# Tuning an antibody against bleomycin resistance protein

The target was the bleomycin resistance protein of Streptomyces, which protects cells by sequestering the antibiotic. The binder was an antibody Fv.

Target sequence: MTPDFHRTVPVFRIFDVAKAHEFYLDYLGCTVDWEHRFEPGMPLYTQVSRGDLVLHLSEHHGDATPGSAVYTELSGVRALHAELAGKNYPYLRPGLEQDEIGTSFTLTDPFGNRLRFNEPGAAAQPSDGAPATGTCG

Starting Fv: VH: QVQLVQSGSELKKPGASVKVSCKASEYSFTLNPMNWVKQAPGQGFEWMGWIIPILRAPTYAQGFTGRFVFSLDTSVSTAYLQISSLKAEDTATYYCANMVRRRLNYWGQGTTVTVSS VL: DVVMTQTPPSLPVNPGEPASISCRSSQSPLEYSGNNFLHWYLQKPGQSPQLLIYKVSNRFSGVPDRFSGSGSGTDFTLKISWVEAEDVGVYFCSQAYKNEFTFGGGTKLEIK

Co-folded model of the target and the binder:
Amino acid sequence: MTPDFHRTVPVFRIFDVAKAHEFYLDYLGCTVDWEHRFEPGMPLYTQVSRGDLVLHLSEHHGDATPGSAVYTELSGVRALHAELAGKNYPYLRPGLEQDEIGTSFTLTDPFGNRLRFNEPGAAAQPSDGAPATGTCG
Amino acid sequence: QVQLVQSGSELKKPGASVKVSCKASEYSFTLNPMNWVKQAPGQGFEWMGWIIPILRAPTYAQGFTGRFVFSLDTSVSTAYLQISSLKAEDTATYYCANMVRRRLNYWGQGTTVTVSS
Amino acid sequence: DVVMTQTPPSLPVNPGEPASISCRSSQSPLEYSGNNFLHWYLQKPGQSPQLLIYKVSNRFSGVPDRFSGSGSGTDFTLKISWVEAEDVGVYFCSQAYKNEFTFGGGTKLEIK
Repeated sequence: MTPDFHRTVPVFRIFDVAKAHEFYLDYLGCTVDWEHRFEPGMPLYTQVSRGDLVLHLSEHHGDATPGSAVYTELSGVRALHAELAGKNYPYLRPGLEQDEIGTSFTLTDPFGNRLRFNEPGAAAQPSDGAPATGTCG
Repeated sequence: QVQLVQSGSELKKPGASVKVSCKASEYSFTLNPMNWVKQAPGQGFEWMGWIIPILRAPTYAQGFTGRFVFSLDTSVSTAYLQISSLKAEDTATYYCANMVRRRLNYWGQGTTVTVSS
Repeated sequence: DVVMTQTPPSLPVNPGEPASISCRSSQSPLEYSGNNFLHWYLQKPGQSPQLLIYKVSNRFSGVPDRFSGSGSGTDFTLKISWVEAEDVGVYFCSQAYKNEFTFGGGTKLEIK
């Protein structure tokens, strides 16, 4: 039987559950699917998701290195960007970029993990000289 | 879409054991908790707990921490509920249900266990 | 240790009439970011349960729009704007809070 890959789930290293919830739940709009600790007070391992974006967040040493990155394709990247811009998350003002590949932006979580969001599409629309990354805030 | 197919109904005597199987059709089985739910005759539902397949980590609800064991055979995408030292009060229909985003989206057809002398 | 109380336990309804089922939680189940994982299920005769409404008011895929959910705090309602013969069965509310689930006692909907 030929291998038939279905889904890859990134595992991100986290160091502070409250900061992770602030970024992934309050800002990015994910929901906690489940949480696991072997005992009370032990490191957390949790699954968070928003639609088909599924991530594991781990306080366990060795599950992942901080500063990992993922690339995610989606429909509605401009709507997501606008949603995030309307929130009161004080640590990020991501720029929206358009190029031949698509429309994209990158988020960095409190632990250095990066999420690159891109909507592939037709060539970017001509601009009247505005910066490609956008500076409105 | 996940389809959950459970093993057939069983008639048991008090003190015996039973092992109910729940076979999942697809891959959401590993990322999402498999839950077990008890429905005694003419009664509502009791959540018995769950197992997180990727962690192989069972969690049991209060009242189900003794004679009840959740397990997995990931090679055949199957979850198991084992009940030992069966009592008359264990007579019930047992459902497996796959949880996605904190709700029980997909349910097995149920397995009726009857404990009778 | 959350208790879910459903009323009424039995609900005879003429076809085409509205129906309303109440669910009360012993404590507010707000979770992270204010999420409320209160859900409604239907168990038709001889079948396993099926999900109808999730997170108070969202219809699950394939559920007719005559079903609606509402509520806040500890009080929640499932409404059927007009009842059809296929709607007979037992309706259950449930609450998910952290890693725990609790079900209401059920409401049996019957055609008069």

The site lay mostly on beta strands, including the stretch from Thr31 to His36, flanked by loops and a helix bearing Leu25 and Asp26. Nothing was tested at the bench: all structures and binding outcomes were computed.

H: and L: mark the antibody's heavy and light chains, each numbered sequentially, and unprefixed residues are the target's. Each variant was built on the best design so far, called the parent.

## 1. H:R102Y and L:N35G

H:Arg102, in CDR-H3, hydrogen-bonded to the Val32 backbone and rested against Asp33. L:Asn35, in CDR-L1, had no steady contact.

The variant's predicted affinity sank below the parent's. The tyrosine lay along Val32, Asp33 and Trp34 and bonded to the Glu35 backbone, while the glycine stayed clear. H:Trp50 and H:Leu55 lost Trp34, so the ring may have displaced useful packing.

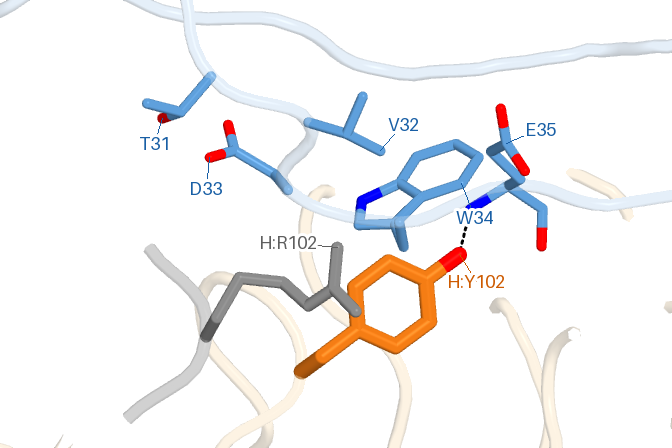
H:R102Y beside Thr31 through Glu35, with the old side chain in gray, the new in orange and the target in blue. Each close-up shows one of several predicted models, with close polar atoms joined by dashes; a bond that most other predictions lack is treated as absent in the text.

## 2. H:T30G, H:L31I, H:L55F and L:Y32R

In CDR-H1, H:Thr30 made no lasting contact, while H:Leu31 touched Val9 and bonded through its backbone to Trp34 and Gln47. H:Leu55, in CDR-H2, met Trp34, His36 and Tyr45. L:Tyr32 lay against His21, Leu25 and Val32 and bonded to Glu35.

With these changes, predicted binding improved, and the variant became the parent. H:Gly30 stayed clear, H:Ile31 added Arg7, H:Phe55 added Phe38, and L:Arg32 traded the tyrosine's contacts for a salt bridge with Asp26. Fuller aromatic packing and charge pairing were both plausible contributors, though neither was isolated.

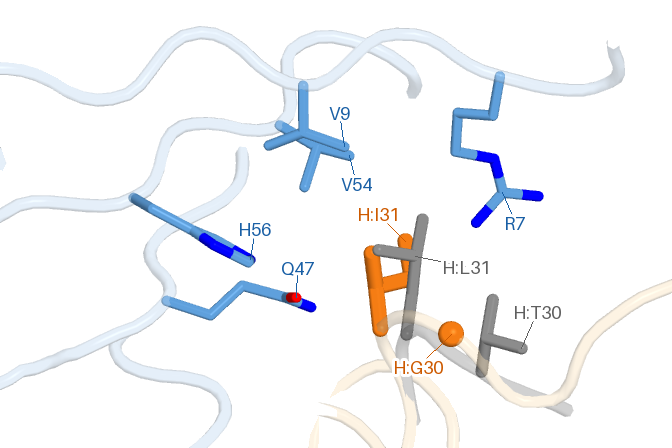
H:L31I and H:T30G near Arg7, Val9 and Gln47.

## 3. H:Y27T, H:W50E, H:F55Y and H:R101Y

H:Tyr27 touched His6, H:Trp50 met Trp34, and H:Phe55 sat among Trp34, His36, Phe38 and Tyr45. H:Arg101 bonded to the Gly51 backbone and paired with Asp52.

Modelled binding was sharply reduced. The Fv could not be placed reliably, leaving the new contacts unknown. Removing a positive charge and adding a negative one may have suited this acid-rich surface poorly.

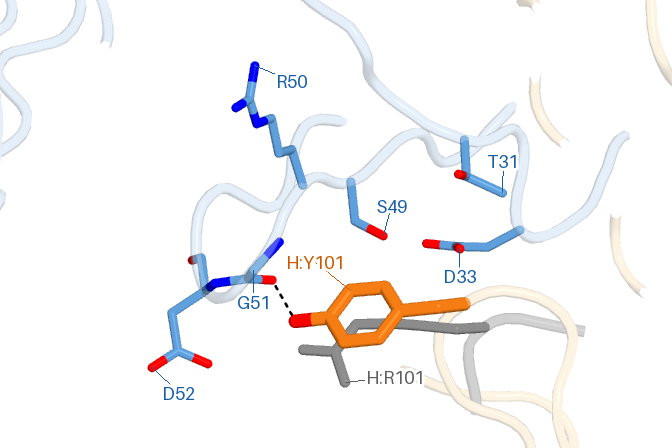
H:R101Y with Thr31, Asp33, Gly51 and Asp52.

## 4. H:P33G and H:F55W

H:Pro33, in CDR-H1, leaned on Trp34, and H:Phe55 occupied the neighboring aromatic cluster.

The prediction pointed steeply downward, with no dependable binding arrangement. Glycine may have removed packing and loop stiffness, or tryptophan may have been too large for the cluster.

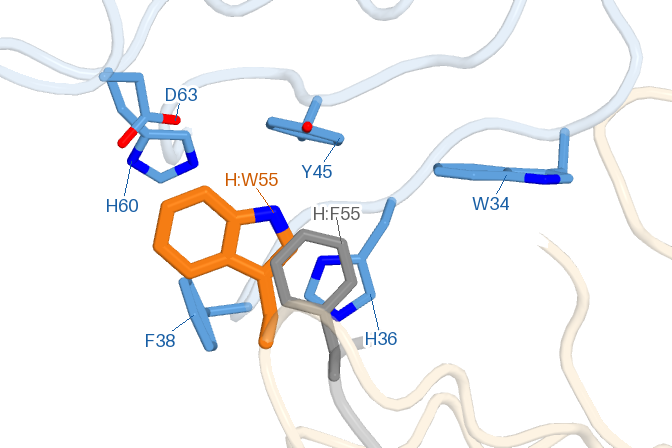
H:F55W with Trp34, His36, Phe38 and Tyr45.

## 5. H:I31K, H:I52W, H:I54L and L:N35M

H:Ile31 contacted Arg7, Val9 and Gln47, with a backbone bond to Trp34. In CDR-H2, H:Ile52 met Trp34 and His36, and H:Ile54 met Tyr45. L:Asn35 grazed Thr31.

The computed verdict was strongly unfavorable. L:Met35 settled against Thr31, but H:Lys31 only skimmed His6 and Arg7, H:Trp52 found no stable partner, and H:Leu54 just brushed Tyr45 and His56. H:Trp50 also left Trp34. A positive charge near Arg7 or extra bulk beside Trp34 could have unseated the heavy chain.

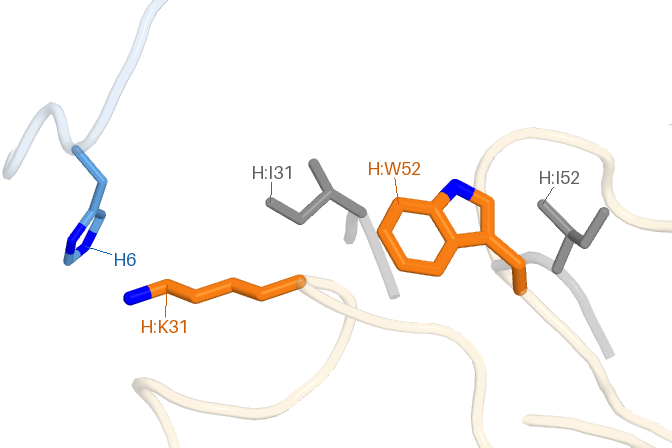
H:I31K and H:I52W, with His6 drawn and the old binder laid onto the new pose.

## 6. H:P33S and H:I52F

H:Pro33 and H:Ile52 both pressed against Trp34, and the isoleucine also reached His36.

The variant's predicted grip loosened. The serine lost contact, the phenylalanine kept only Trp34, and H:Trp50 slipped off that ring. H:Met99 moved onto it, but the rearranged packing apparently fitted less well.

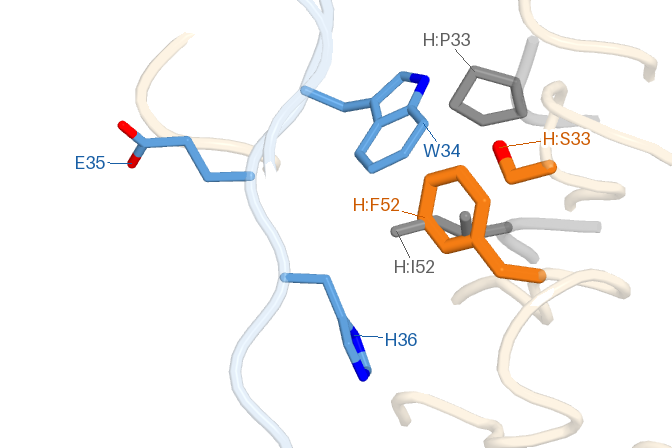
H:I52F and H:P33S beside Trp34, Glu35 and His36.

## 7. H:M99F and L:N35D

H:Met99, in CDR-H3, lightly touched Asp33 and Trp34, and L:Asn35 did the same at Thr31.

Predicted affinity stayed about level, and the parent was kept. The phenylalanine rested on Asp33, while the aspartate still only grazed Thr31. Both positions seemed peripheral enough to tolerate these swaps.

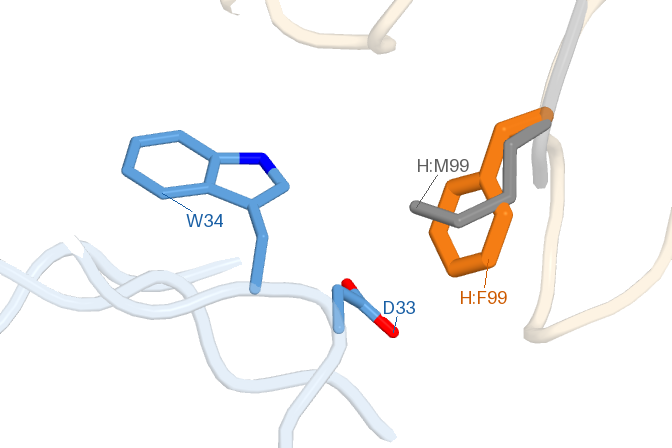
H:M99F next to Asp33 and Trp34.

## 8. H:Y27F and H:P33R

H:Tyr27 lay against His6, and H:Pro33 against Trp34.

When these changes were introduced, modelled binding weakened. The phenylalanine scarcely reached His6. The arginine kept Trp34 and bonded to the Asp33 backbone, but H:Trp50 lost Trp34, suggesting that the long side chain crowded its neighbor.

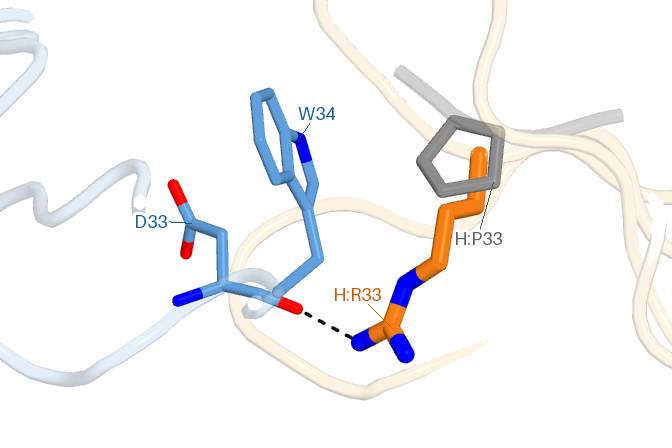
H:P33R alongside Asp33 and Trp34.

## 9. H:F55M and L:F37N

H:Phe55 contacted the cluster of Trp34, His36, Phe38 and Tyr45. L:Phe37, in CDR-L1, covered Thr31.

Binding was predicted to decline. The methionine gave up Phe38, and the asparagine hardly met Thr31. A new hydrogen bond from L:Glu31 to Thr31 apparently did not make up for the two missing rings.

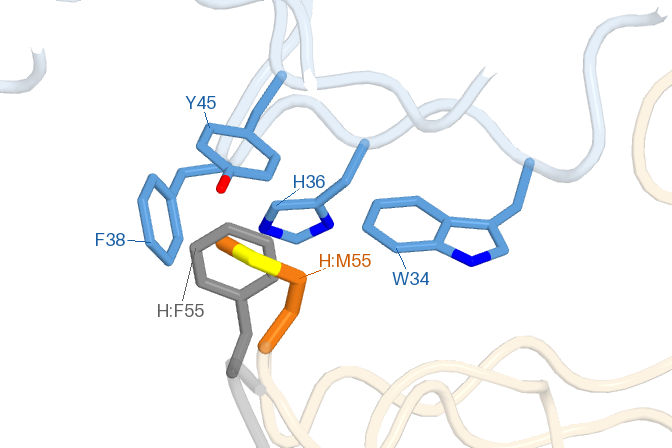
H:F55M among Trp34, His36, Phe38 and Tyr45.

## 10. H:P33L, H:I52M, H:M99V and L:R32Y

H:Pro33 and H:Ile52 flanked Trp34, H:Met99 skimmed it and Asp33, and L:Arg32 paired with Asp26.

Computed binding headed sharply down, and no trustworthy pose emerged. Reshaping the surroundings of Trp34 while removing the salt bridge may have weakened two anchors at once.

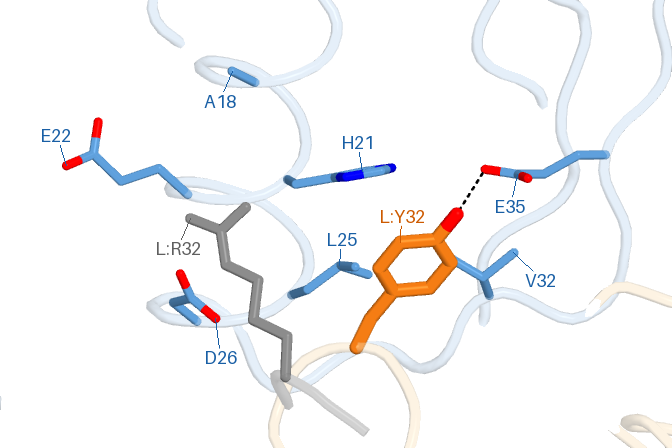
L:R32Y with His21, Leu25, Asp26 and Glu35.

## 11. H:I54L and L:G34T

H:Ile54 rested on Tyr45, while L:Gly34, in CDR-L1, made no regular contact.

The predicted verdict was favorable, and this variant became the parent. The leucine kept Tyr45, the threonine stayed off the target, and H:Met99 settled against Asp33. These contacts did little to explain the gain. H:I54L had also appeared in variant 5, so any benefit from it depended on the accompanying changes.

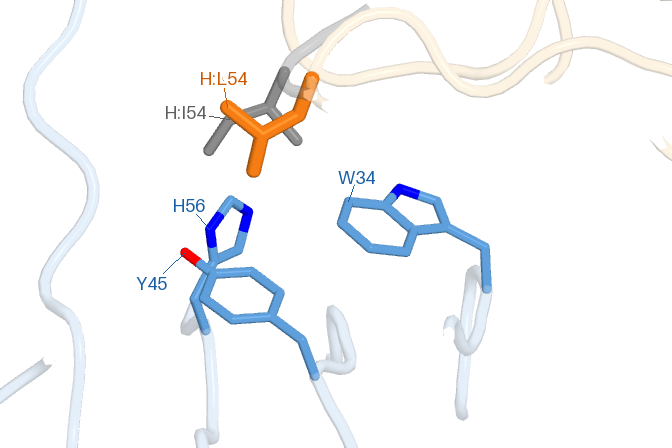
H:I54L near Trp34, Tyr45 and His56.

## 12. H:I31L, H:R101P, H:R102N and L:E100Q

H:Ile31 now touched Arg7 and kept its backbone bond to Trp34. H:Arg101 and H:Arg102 bonded to the backbones of Gly51 and Val32, respectively. L:Glu100, in CDR-L3, had no steady partner.

The modelled grip neither tightened nor loosened appreciably, so the parent stayed. The leucine preserved the isoleucine's contacts and added Val9, the proline met Asp33, the asparagine grazed Thr31, and the glutamine remained free. Both arginines' hydrogen bonds were lost, suggesting they were dispensable in this combination.

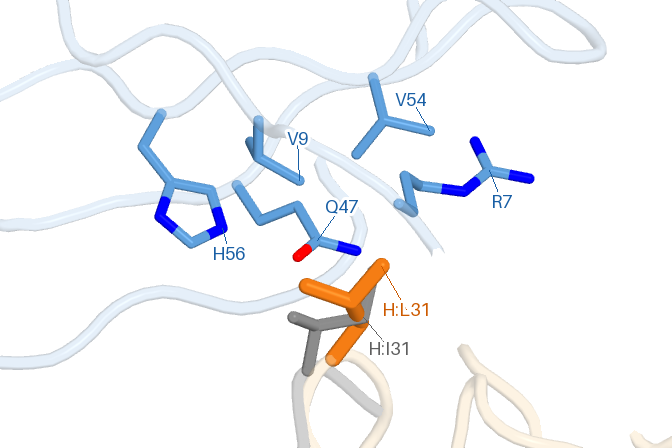
H:I31L beside Arg7, Val9 and Gln47.

## 13. H:I31T, H:P33A, H:F55Y and L:N99D

H:Ile31 met Arg7, H:Pro33 met Trp34, and H:Phe55 filled the aromatic cluster. L:Asn99, in CDR-L3, brushed Val32 and Asp33.

Predicted affinity fell far below the parent's. The threonine exchanged Arg7 for Gln47, the alanine hardly reached Trp34, and the tyrosine retained only His36 and Phe38. L:Asp99 sat close to the likewise negative Glu35, probably adding repulsion to thinner packing.

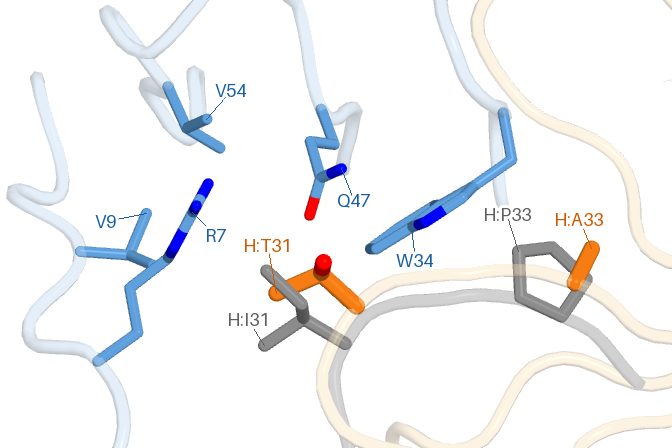
H:I31T and H:P33A with Arg7, Val9, Trp34 and Gln47.

## 14. H:I31V, H:L54W, H:R101S and H:R102S

H:Ile31 contacted Arg7 and Trp34, and H:Leu54 lay on Tyr45. H:Arg101 and H:Arg102 held the Gly51 and Val32 backbones.

With these changes, computed binding was greatly weakened. Yet H:Ser101 bonded to Asp33 and Ser49, H:Ser102 kept the Val32 bond, and H:Trp54 still met Tyr45. H:Val31 made backbone bonds but lost Arg7. Since variant 12 had tolerated losing both arginines, the shorter valine or bulkier tryptophan may have mattered more, though the contacts left this unresolved.

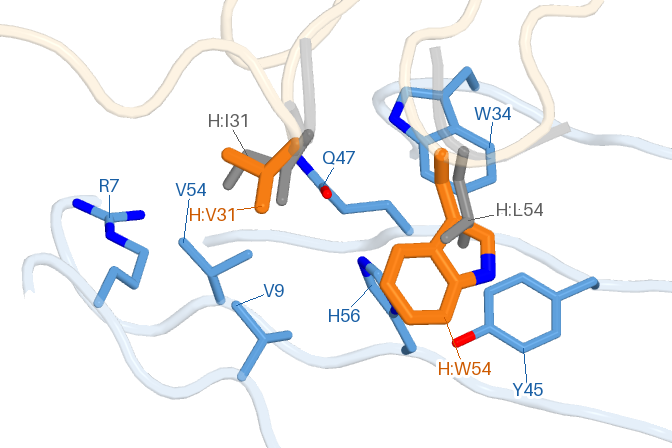
H:I31V and H:L54W near Arg7, Trp34, Tyr45 and Gln47.

## 15. H:M99L and H:R102Y

H:Met99 rested against Asp33, and H:Arg102 bonded to the Val32 backbone.

Predicted binding was greatly reduced. The leucine only grazed Asp33, and the tyrosine lay against Val32 and Trp34 without the hydrogen bond. Variant 12 had done without that bond too, so, as in variant 1, a ring intruding beside Trp34 was the likelier problem.

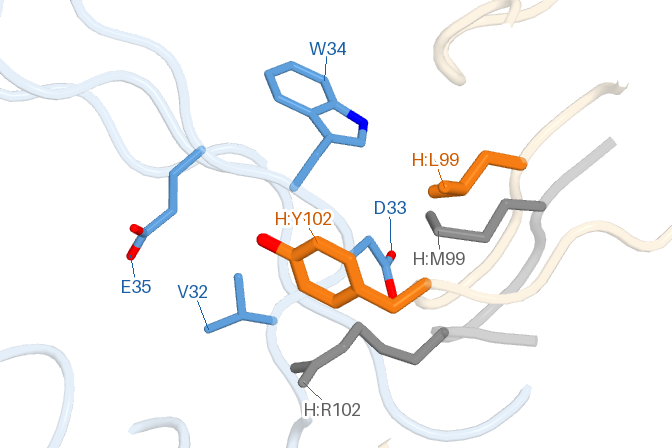
H:R102Y and H:M99L along Val32, Asp33, Trp34 and Glu35.

## The best design

Variant 11 was the best overall, carrying H:T30G, H:L31I, H:I54L, H:L55F, L:Y32R and L:G34T. It was predicted to bind far better than the starting Fv, with moderate confidence in its modelled interface.

Final Fv: VH: QVQLVQSGSELKKPGASVKVSCKASEYSFGINPMNWVKQAPGQGFEWMGWIIPLFRAPTYAQGFTGRFVFSLDTSVSTAYLQISSLKAEDTATYYCANMVRRRLNYWGQGTTVTVSS VL: DVVMTQTPPSLPVNPGEPASISCRSSQSPLERSTNNFLHWYLQKPGQSPQLLIYKVSNRFSGVPDRFSGSGSGTDFTLKISWVEAEDVGVYFCSQAYKNEFTFGGGTKLEIK

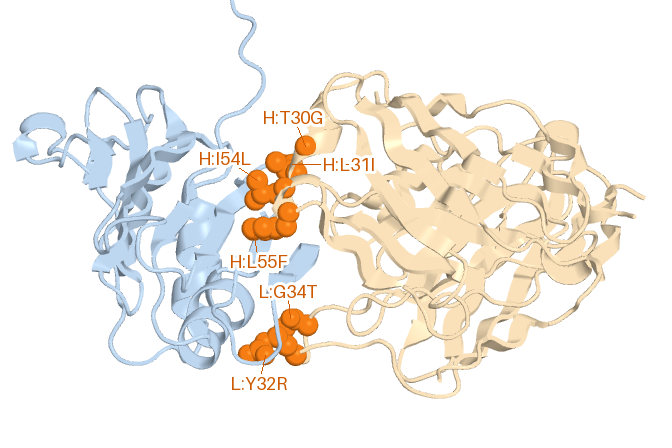
The final complex, with the target in pale blue, the binder in pale orange and side chains that differ from the start as orange spheres.

## What this target wants

The predictions favored snug nonpolar packing around Trp34, supplied by H:Pro33, H:Trp50 and H:Ile52, with H:Phe55 extending across His36, Phe38 and Tyr45. Every variant that replaced one of these fared worse, although each carried other changes too.

Around that core, the models favored isoleucine or leucine at H:31, leucine at H:54 against Tyr45, and arginine at L:32 opposite Asp26. The aromatic rings of H:Tyr27 and L:Phe37 covered His6 and Thr31. CDR-H3 accepted some substitutions, as did L:35.

The predictions argued against tyrosine at H:102, extra bulk at H:52 or H:54, and a negative charge near Glu35. New hydrogen bonds did not rescue variants that disturbed the packing around Trp34.